Side-chain replacements in a minibinder against a UbiC transcription regulator-associated domain

The target is a UbiC transcription regulator-associated domain-containing protein from Actinomycetes.

Target sequence: MLYVGLEPAGDQVAACLRVEPGVEIVARRKMMTANDVPVRIATSYFRADLFGDTRLAEPEFVQPSLQSALTALGYSFGHAEEHLTARPPTAFERETLELEAGEWIVQVLRASYSAEDTPVHVLETICAANRHIFSIGQVAGYDEF

Starting binder sequence: SPLPRYVVDIIAFGGRVRFRIPATEPPVVERRDGRTTITMFLDVIDARGRRRRFLIVVVIDENAEDVTITIREVRN

Predicted complex (target, then binder):
């Protein structure tokens, strides 16, 4: 199930996208399940001024991938940054992820920048903190320890 | 192994937060007013043999009740 729409940018996402907080941006959101259990809320954010009249703002899944669509629009990958926050859930997150009392979440924001240093994508992933073990080395392409 | 490695286990807020963070150098820890900041560097060798360096900053904020981790590639 996919939601696509315009949303006011929260402070963190706005900083990553280098837009003013509250500016409308494109959001593509889905809740992922495993065996009918919600495991993750994934939201892709894009600047509306760059992408608001592209496939990225349309309510269909983007094939073969969001990255391929960005490349086809002339934005080749440059670099990325990650920001992880572990905190208590909001009411929405608690309800959507069916969290137990006292469960926390981990929010991962991955901000992607083109080769020309344009912020092109922020991927927000929200999941239960104690249902996942997060290994930081994988972010840097380092996958063992 | 040619690179020394450290593993920093962050366990906070009664075990509700657990992160395992590799580092190439000893972490630098600063504590002030309910905030603990842990600064780490991680060097990796990519598939082409290039050394890439990452800055990892952990903030444990007892007043805000959160843990944040920022990861950025930096120049060697």

All structures and binding effects described here are predicted by computation, and none has been measured.

The first mutant makes two replacements, R20Q and I21Y, in strand 2 of the starting binder, which serves as the template. R20 lightly touches target F134, and I21 grazes target I136. The pair is computed to be unfavorable. No reliable binding pose emerges, so the cause is uncertain, although tyrosine may be too bulky at position 21.

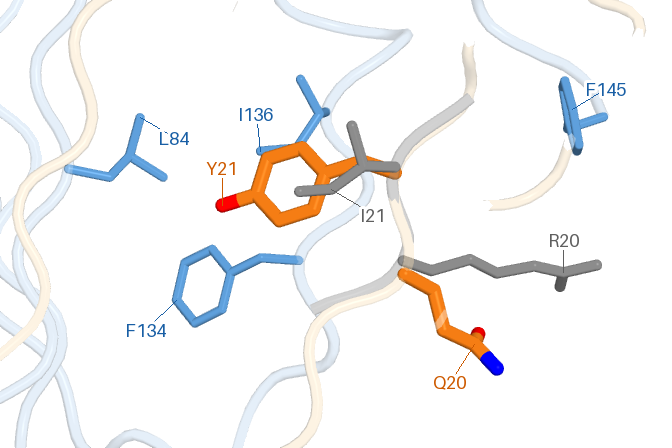
R20Q and I21Y laid onto the template's pose near target L84, F134, I136 and F145, with old side chains gray, new ones orange and target residues blue. The close-ups each come from a single predicted structure, whose polar contacts are dashed; a bond that most other predictions lack is treated as absent in the text.

The next mutant combines R20W with R52V in strand 5, exchanging arginines that only brush target F134 and A140, respectively. The calculation disfavors it. The binder cannot be placed with confidence, and such faint original contacts do little to explain why.

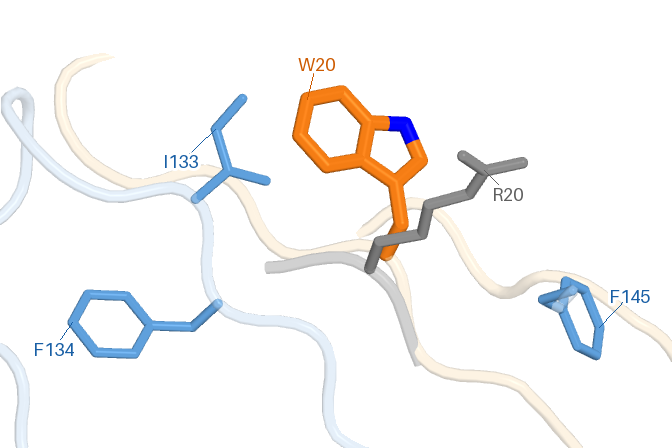
R20W laid onto the template's pose, near target I133, F134 and F145.

R5D and F13L alter two loop residues. R5 has no steady partner, whereas F13 rests against target W104. The predicted effect is negative. With no dependable pose, one can only suggest that leucine covers the tryptophan less well than an aromatic ring does, or that the charge reversal carries a cost.

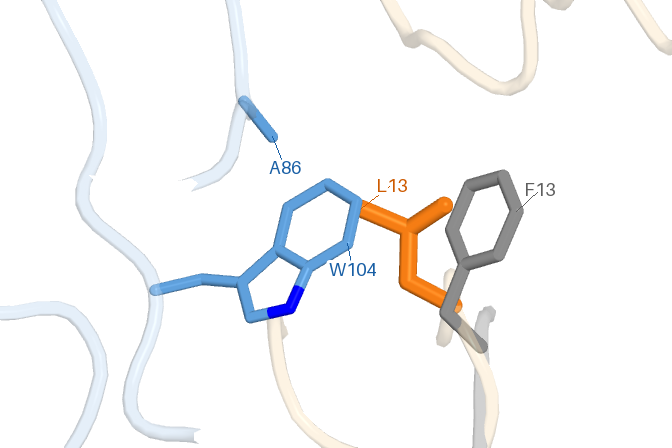
F13L with target A86 and W104.

F19Q is paired with E65W in strand 6. F19 lies against target A86, V106 and F134, while E65 skims target A86, R87, P88 and W104. This mutant is predicted to destabilize the complex. Its pose is unresolved, but a polar amide is plausibly a poor match for the nonpolar patch under F19.

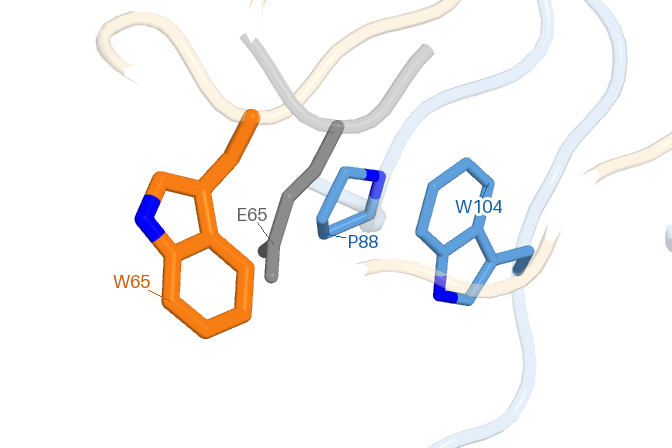
E65W with target P88 and W104.

I21E and R72K change the isoleucine near target I136 and a strand 6 arginine that forms a salt bridge with target E81. Together they are predicted to be damaging. No trustworthy pose results. Lysine keeps the positive charge, so glutamate beside a hydrophobic residue is a natural suspect, though the two effects cannot be separated.

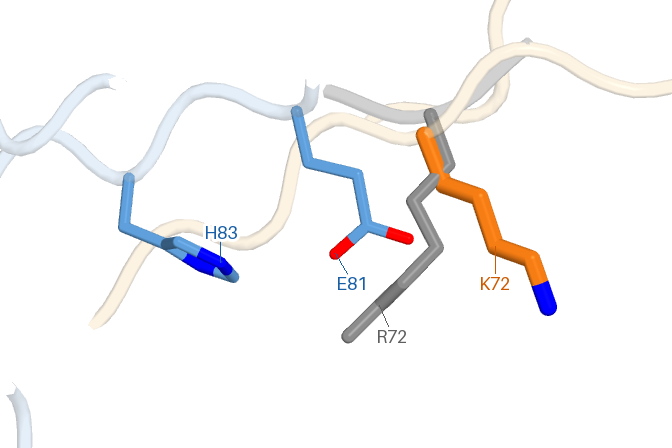
R72K superimposed on the template's pose, beside target E81 and H83.

In the mutant carrying F19M and T70K, methionine replaces the ring that meets target A86, V106 and F134, and lysine replaces a threonine in slight contact with target E82 and H83. The computed effect is unfavorable. The binder's placement is uncertain. Methionine is nonpolar but flexible, so the patch may prefer a flat, rigid ring, unless the lysine is responsible.

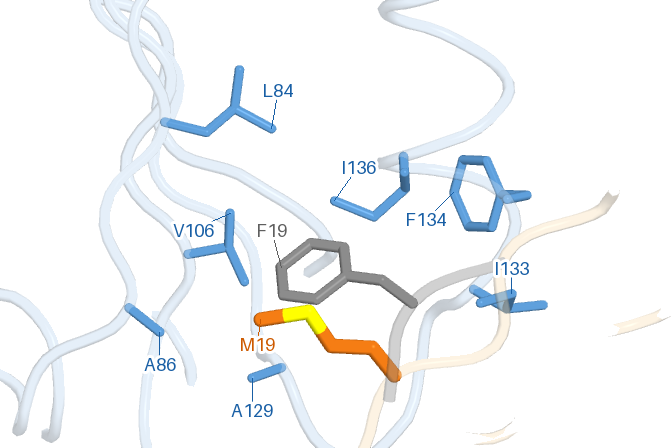
F19M among target L84, A86, V106, F134 and I136.

R20W returns alongside R72D, affecting the marginal contact with target F134 and the salt bridge to target E81. This combination is disfavored by the calculation. It yields no convincing pose, and aspartate would be expected to turn the attraction to target E81 into repulsion.

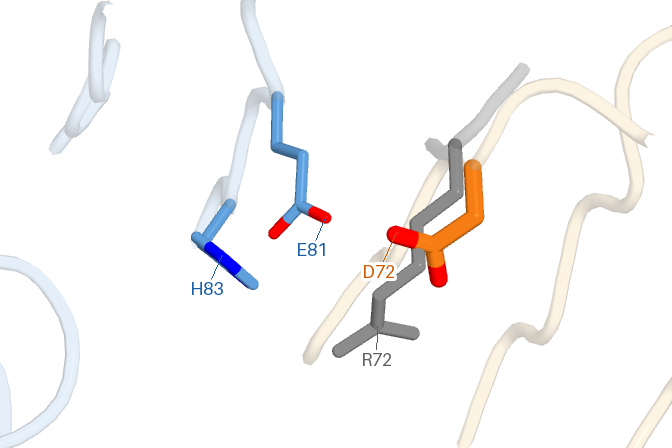
R72D laid onto the template's pose, beside target E81 and H83.

L42H and E65M come next. L42, in strand 4, makes no lasting contact, and E65 sits at the fringe of target A86, R87, P88 and W104. The pair is predicted to stabilize the complex greatly, and it becomes the template. M65 now packs against target W104, while H42 just reaches target I136. Methionine probably suits the indole surface better than a carboxylate that needs water around it, although either replacement could supply the gain.

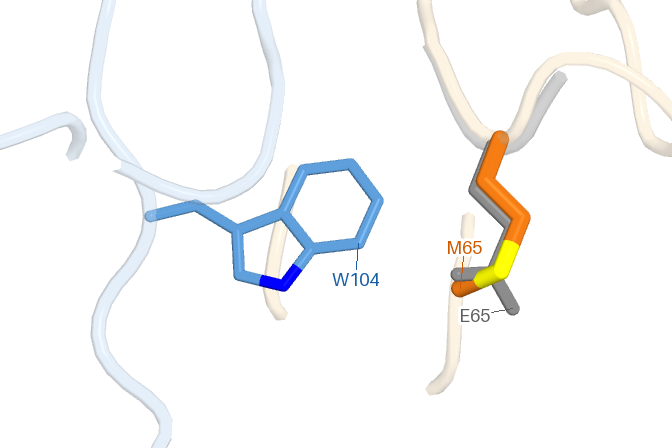
E65M beside target W104.

P2L, in a loop, and V44E, in strand 4, replace residues with no regular contact with the target. The predicted effect is strongly negative. E44 grazes target G137 and V139, the pose shifts, and binder R72 no longer packs against target E81. Glutamate favors strands less than valine does and may disturb the binder's sheet, though losing the proline could also matter.

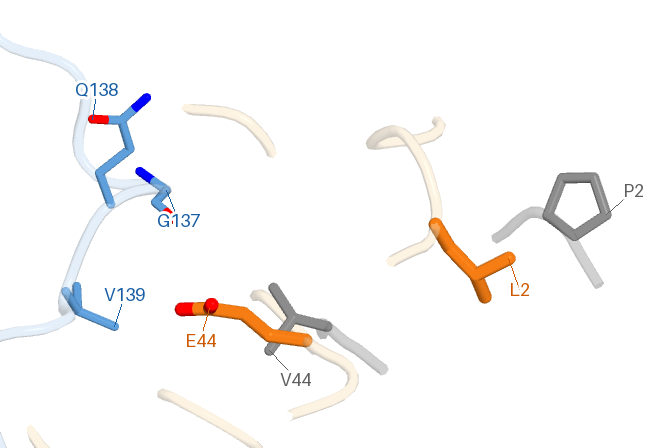
V44E and P2L, with target G137, Q138 and V139.

H42L restores the leucine in place of a histidine that brushes target I136. It is joined by I69V, at a strand 6 residue that both packs against target L84 and shares a backbone hydrogen bond with it. The mutant is computed to be unfavorable. V69 keeps the bond but loses the packing, and L42 has no steady contact, although binder F54 now meets target V139. The cost may lie in the shorter side chain, the missing histidine or both.

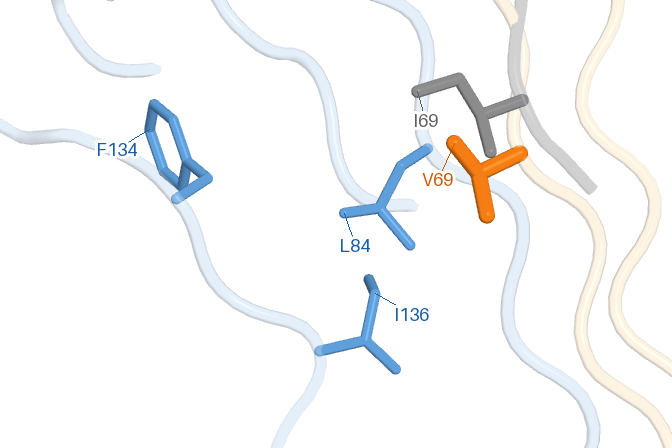
I69V with target L84, F134 and I136.

V17L and P22G both fall in strand 2, where V17 nestles against target A86 and W104 and P22 has no consistent partner. The calculation strongly disfavors them. No reliable pose remains. Leucine may overfill the valine's space, and glycine may make the strand too flexible.

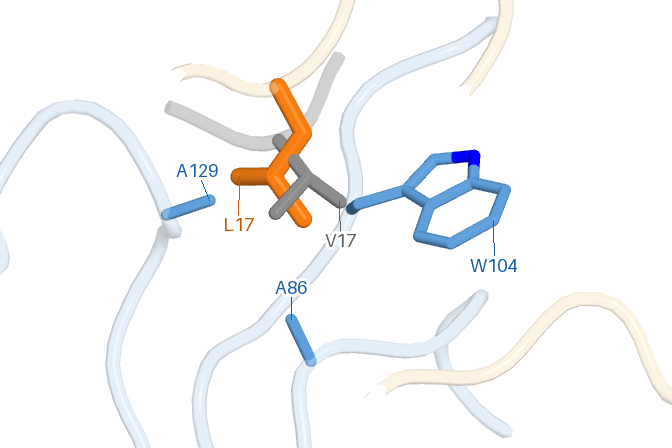
V17L superimposed on the template's pose, near target A86, W104 and A129.

F13A and D66A trim the phenylalanine on target W104 and the aspartate lying against target R87. They are predicted to be highly damaging. A13 still contacts target W104, but A66 only skims its surroundings. Binder R16, V17 and T68 lose their packing with target W104, A86 and T85, respectively, while binder R75 gains target H79. Shortening both side chains seems to loosen this end of the interface.

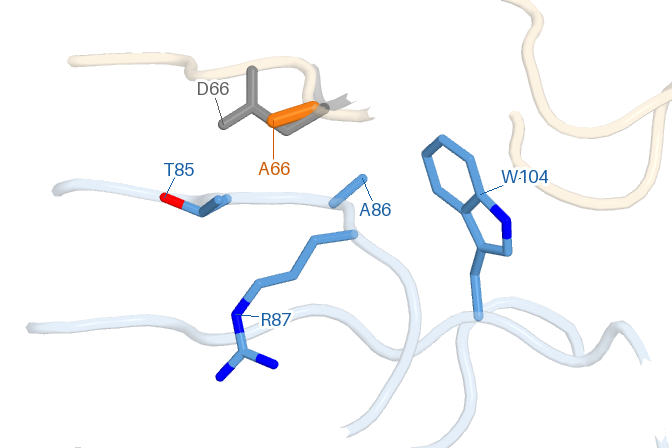
D66A with target T85, A86, R87 and W104.

F13V accompanies I71Y. F13 leans on target W104, and I71 bonds to the backbone of target E82 while packing against target E82 and I136. A large destabilization is predicted. The pose becomes indeterminate, perhaps because tyrosine crowds the paired strands or valine covers too little of the tryptophan.

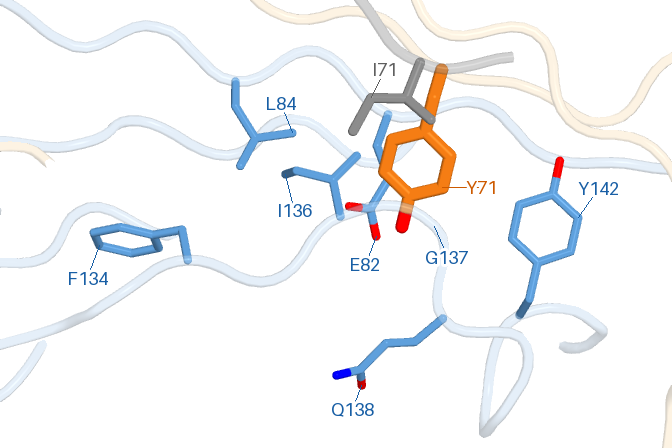
I71Y among target E82, L84, F134, I136 and Y142.

F13W enlarges the ring next to target W104, and V67S replaces a valine whose backbone pairs with target A86. The result is computed to be very unfavorable. The binder adopts a different pose, with W13 just touching target A140 and S67 hydrogen-bonded to the backbone of target Q138. Serine may support the original strand pairing poorly, or tryptophan may not fit the original site.

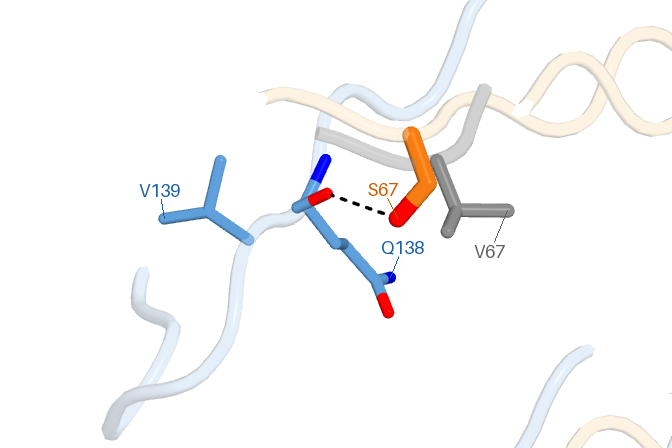
V67S near target Q138 and V139, with the template laid onto the new pose.

I56K, in strand 5, and I71Q replace two isoleucines that contact target I136, the second also pairing with target E82. This mutant is heavily disfavored by the calculation. It has no dependable pose, and the likely reason is the cost of burying charged or polar groups against a hydrophobic side chain.

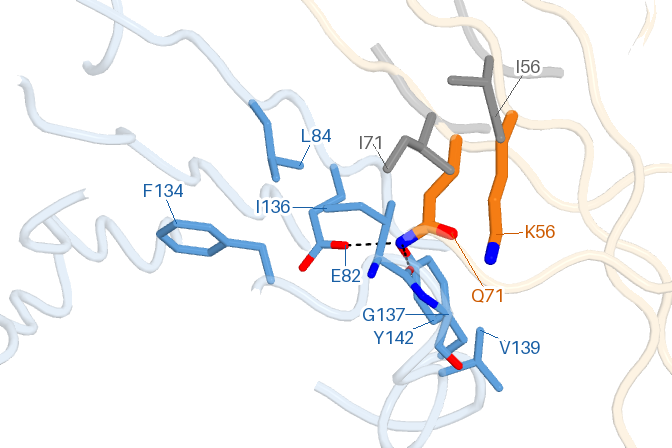
I56K and I71Q with target E82, L84, F134 and I136.

P22Y replaces the strand 2 proline, which lacks a steady contact, and D66R reverses the charge beside target R87. The pair is predicted to be advantageous and is carried forward as the template. Y22 forms a backbone hydrogen bond with target I136, binder R20 forms others with target F134 and I136, and binder H42 bonds to the backbone of target G137. R66 packs against target T85 and R87, while binder I56 loses its packing with target I136. Proline has no amide hydrogen to donate, so its removal plausibly lets strand 2 pair with the target. That may outweigh the repulsion between the two arginines, though neither replacement is tested alone.

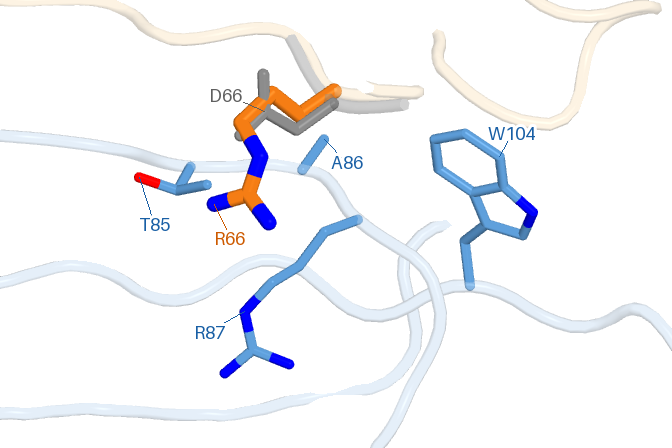
D66R with target T85, A86, R87 and W104.

R18Y and R20P change an arginine that grazes target F134 and another whose backbone bonds to target F134 and I136. The predicted effect is sharply negative. No credible pose is found. Proline cannot donate a backbone hydrogen bond and probably breaks the strand pairing, although the tyrosine may contribute.

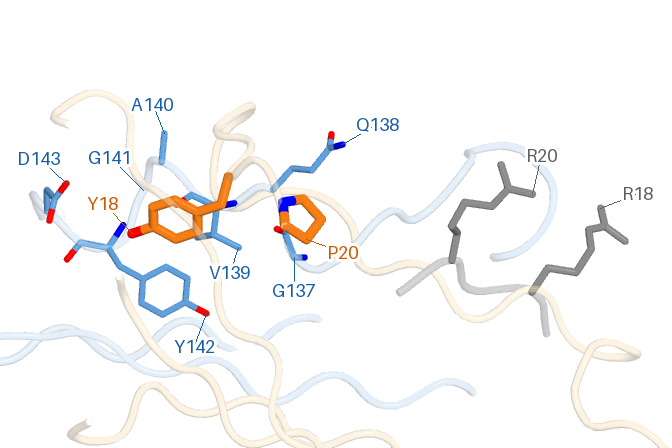
R18Y and R20P laid onto the template's pose, with target G137 through D143.

The best design overall carries P22Y, L42H, E65M and D66R. The calculation favors it strongly over the starting binder and models its interface with confidence.

Final binder sequence: SPLPRYVVDIIAFGGRVRFRIYATEPPVVERRDGRTTITMFHDVIDARGRRRRFLIVVVIDENAMRVTITIREVRN

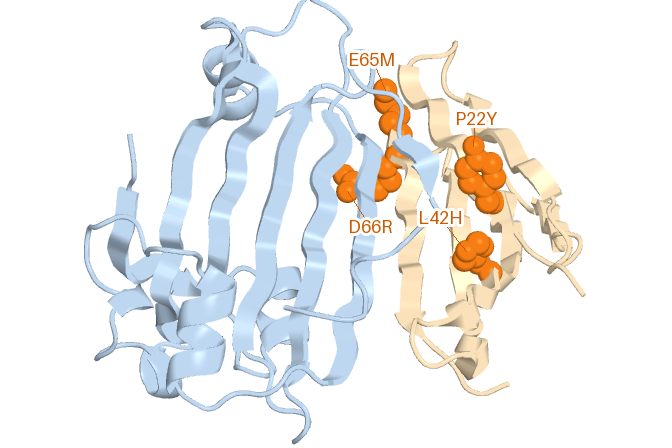
The final complex, with the target pale blue, the binder pale orange and the side chains that differ from the start as orange spheres.

The predictions favor a binder that pairs its backbone with two target strands. Binder V67, I69 and I71 bond to target A86, L84 and E82, and binder R20 and Y22 bond to the stretch from target F134 to I136. Nonpolar side chains fill the space between, with phenylalanine preferred at 19 against target L84, A86, V106 and F134, valine at 17, and isoleucines at 21, 69 and 71 around target I136. Target W104 is covered by binder F13, R16, V17 and M65. At the margins, binder H42 bonds to target G137, binder R52 forms a salt bridge with target D143, and binder R72 lies against target E81.

Because the replacements come in pairs, the preference at any one position remains an inference. The predictions nevertheless argue against proline at binder positions 20 and 22, charged or strongly polar side chains at 19, 21, 44, 56, 67 and 71, an acid facing target E81, and changes of size at 13, 17, 69 and 71.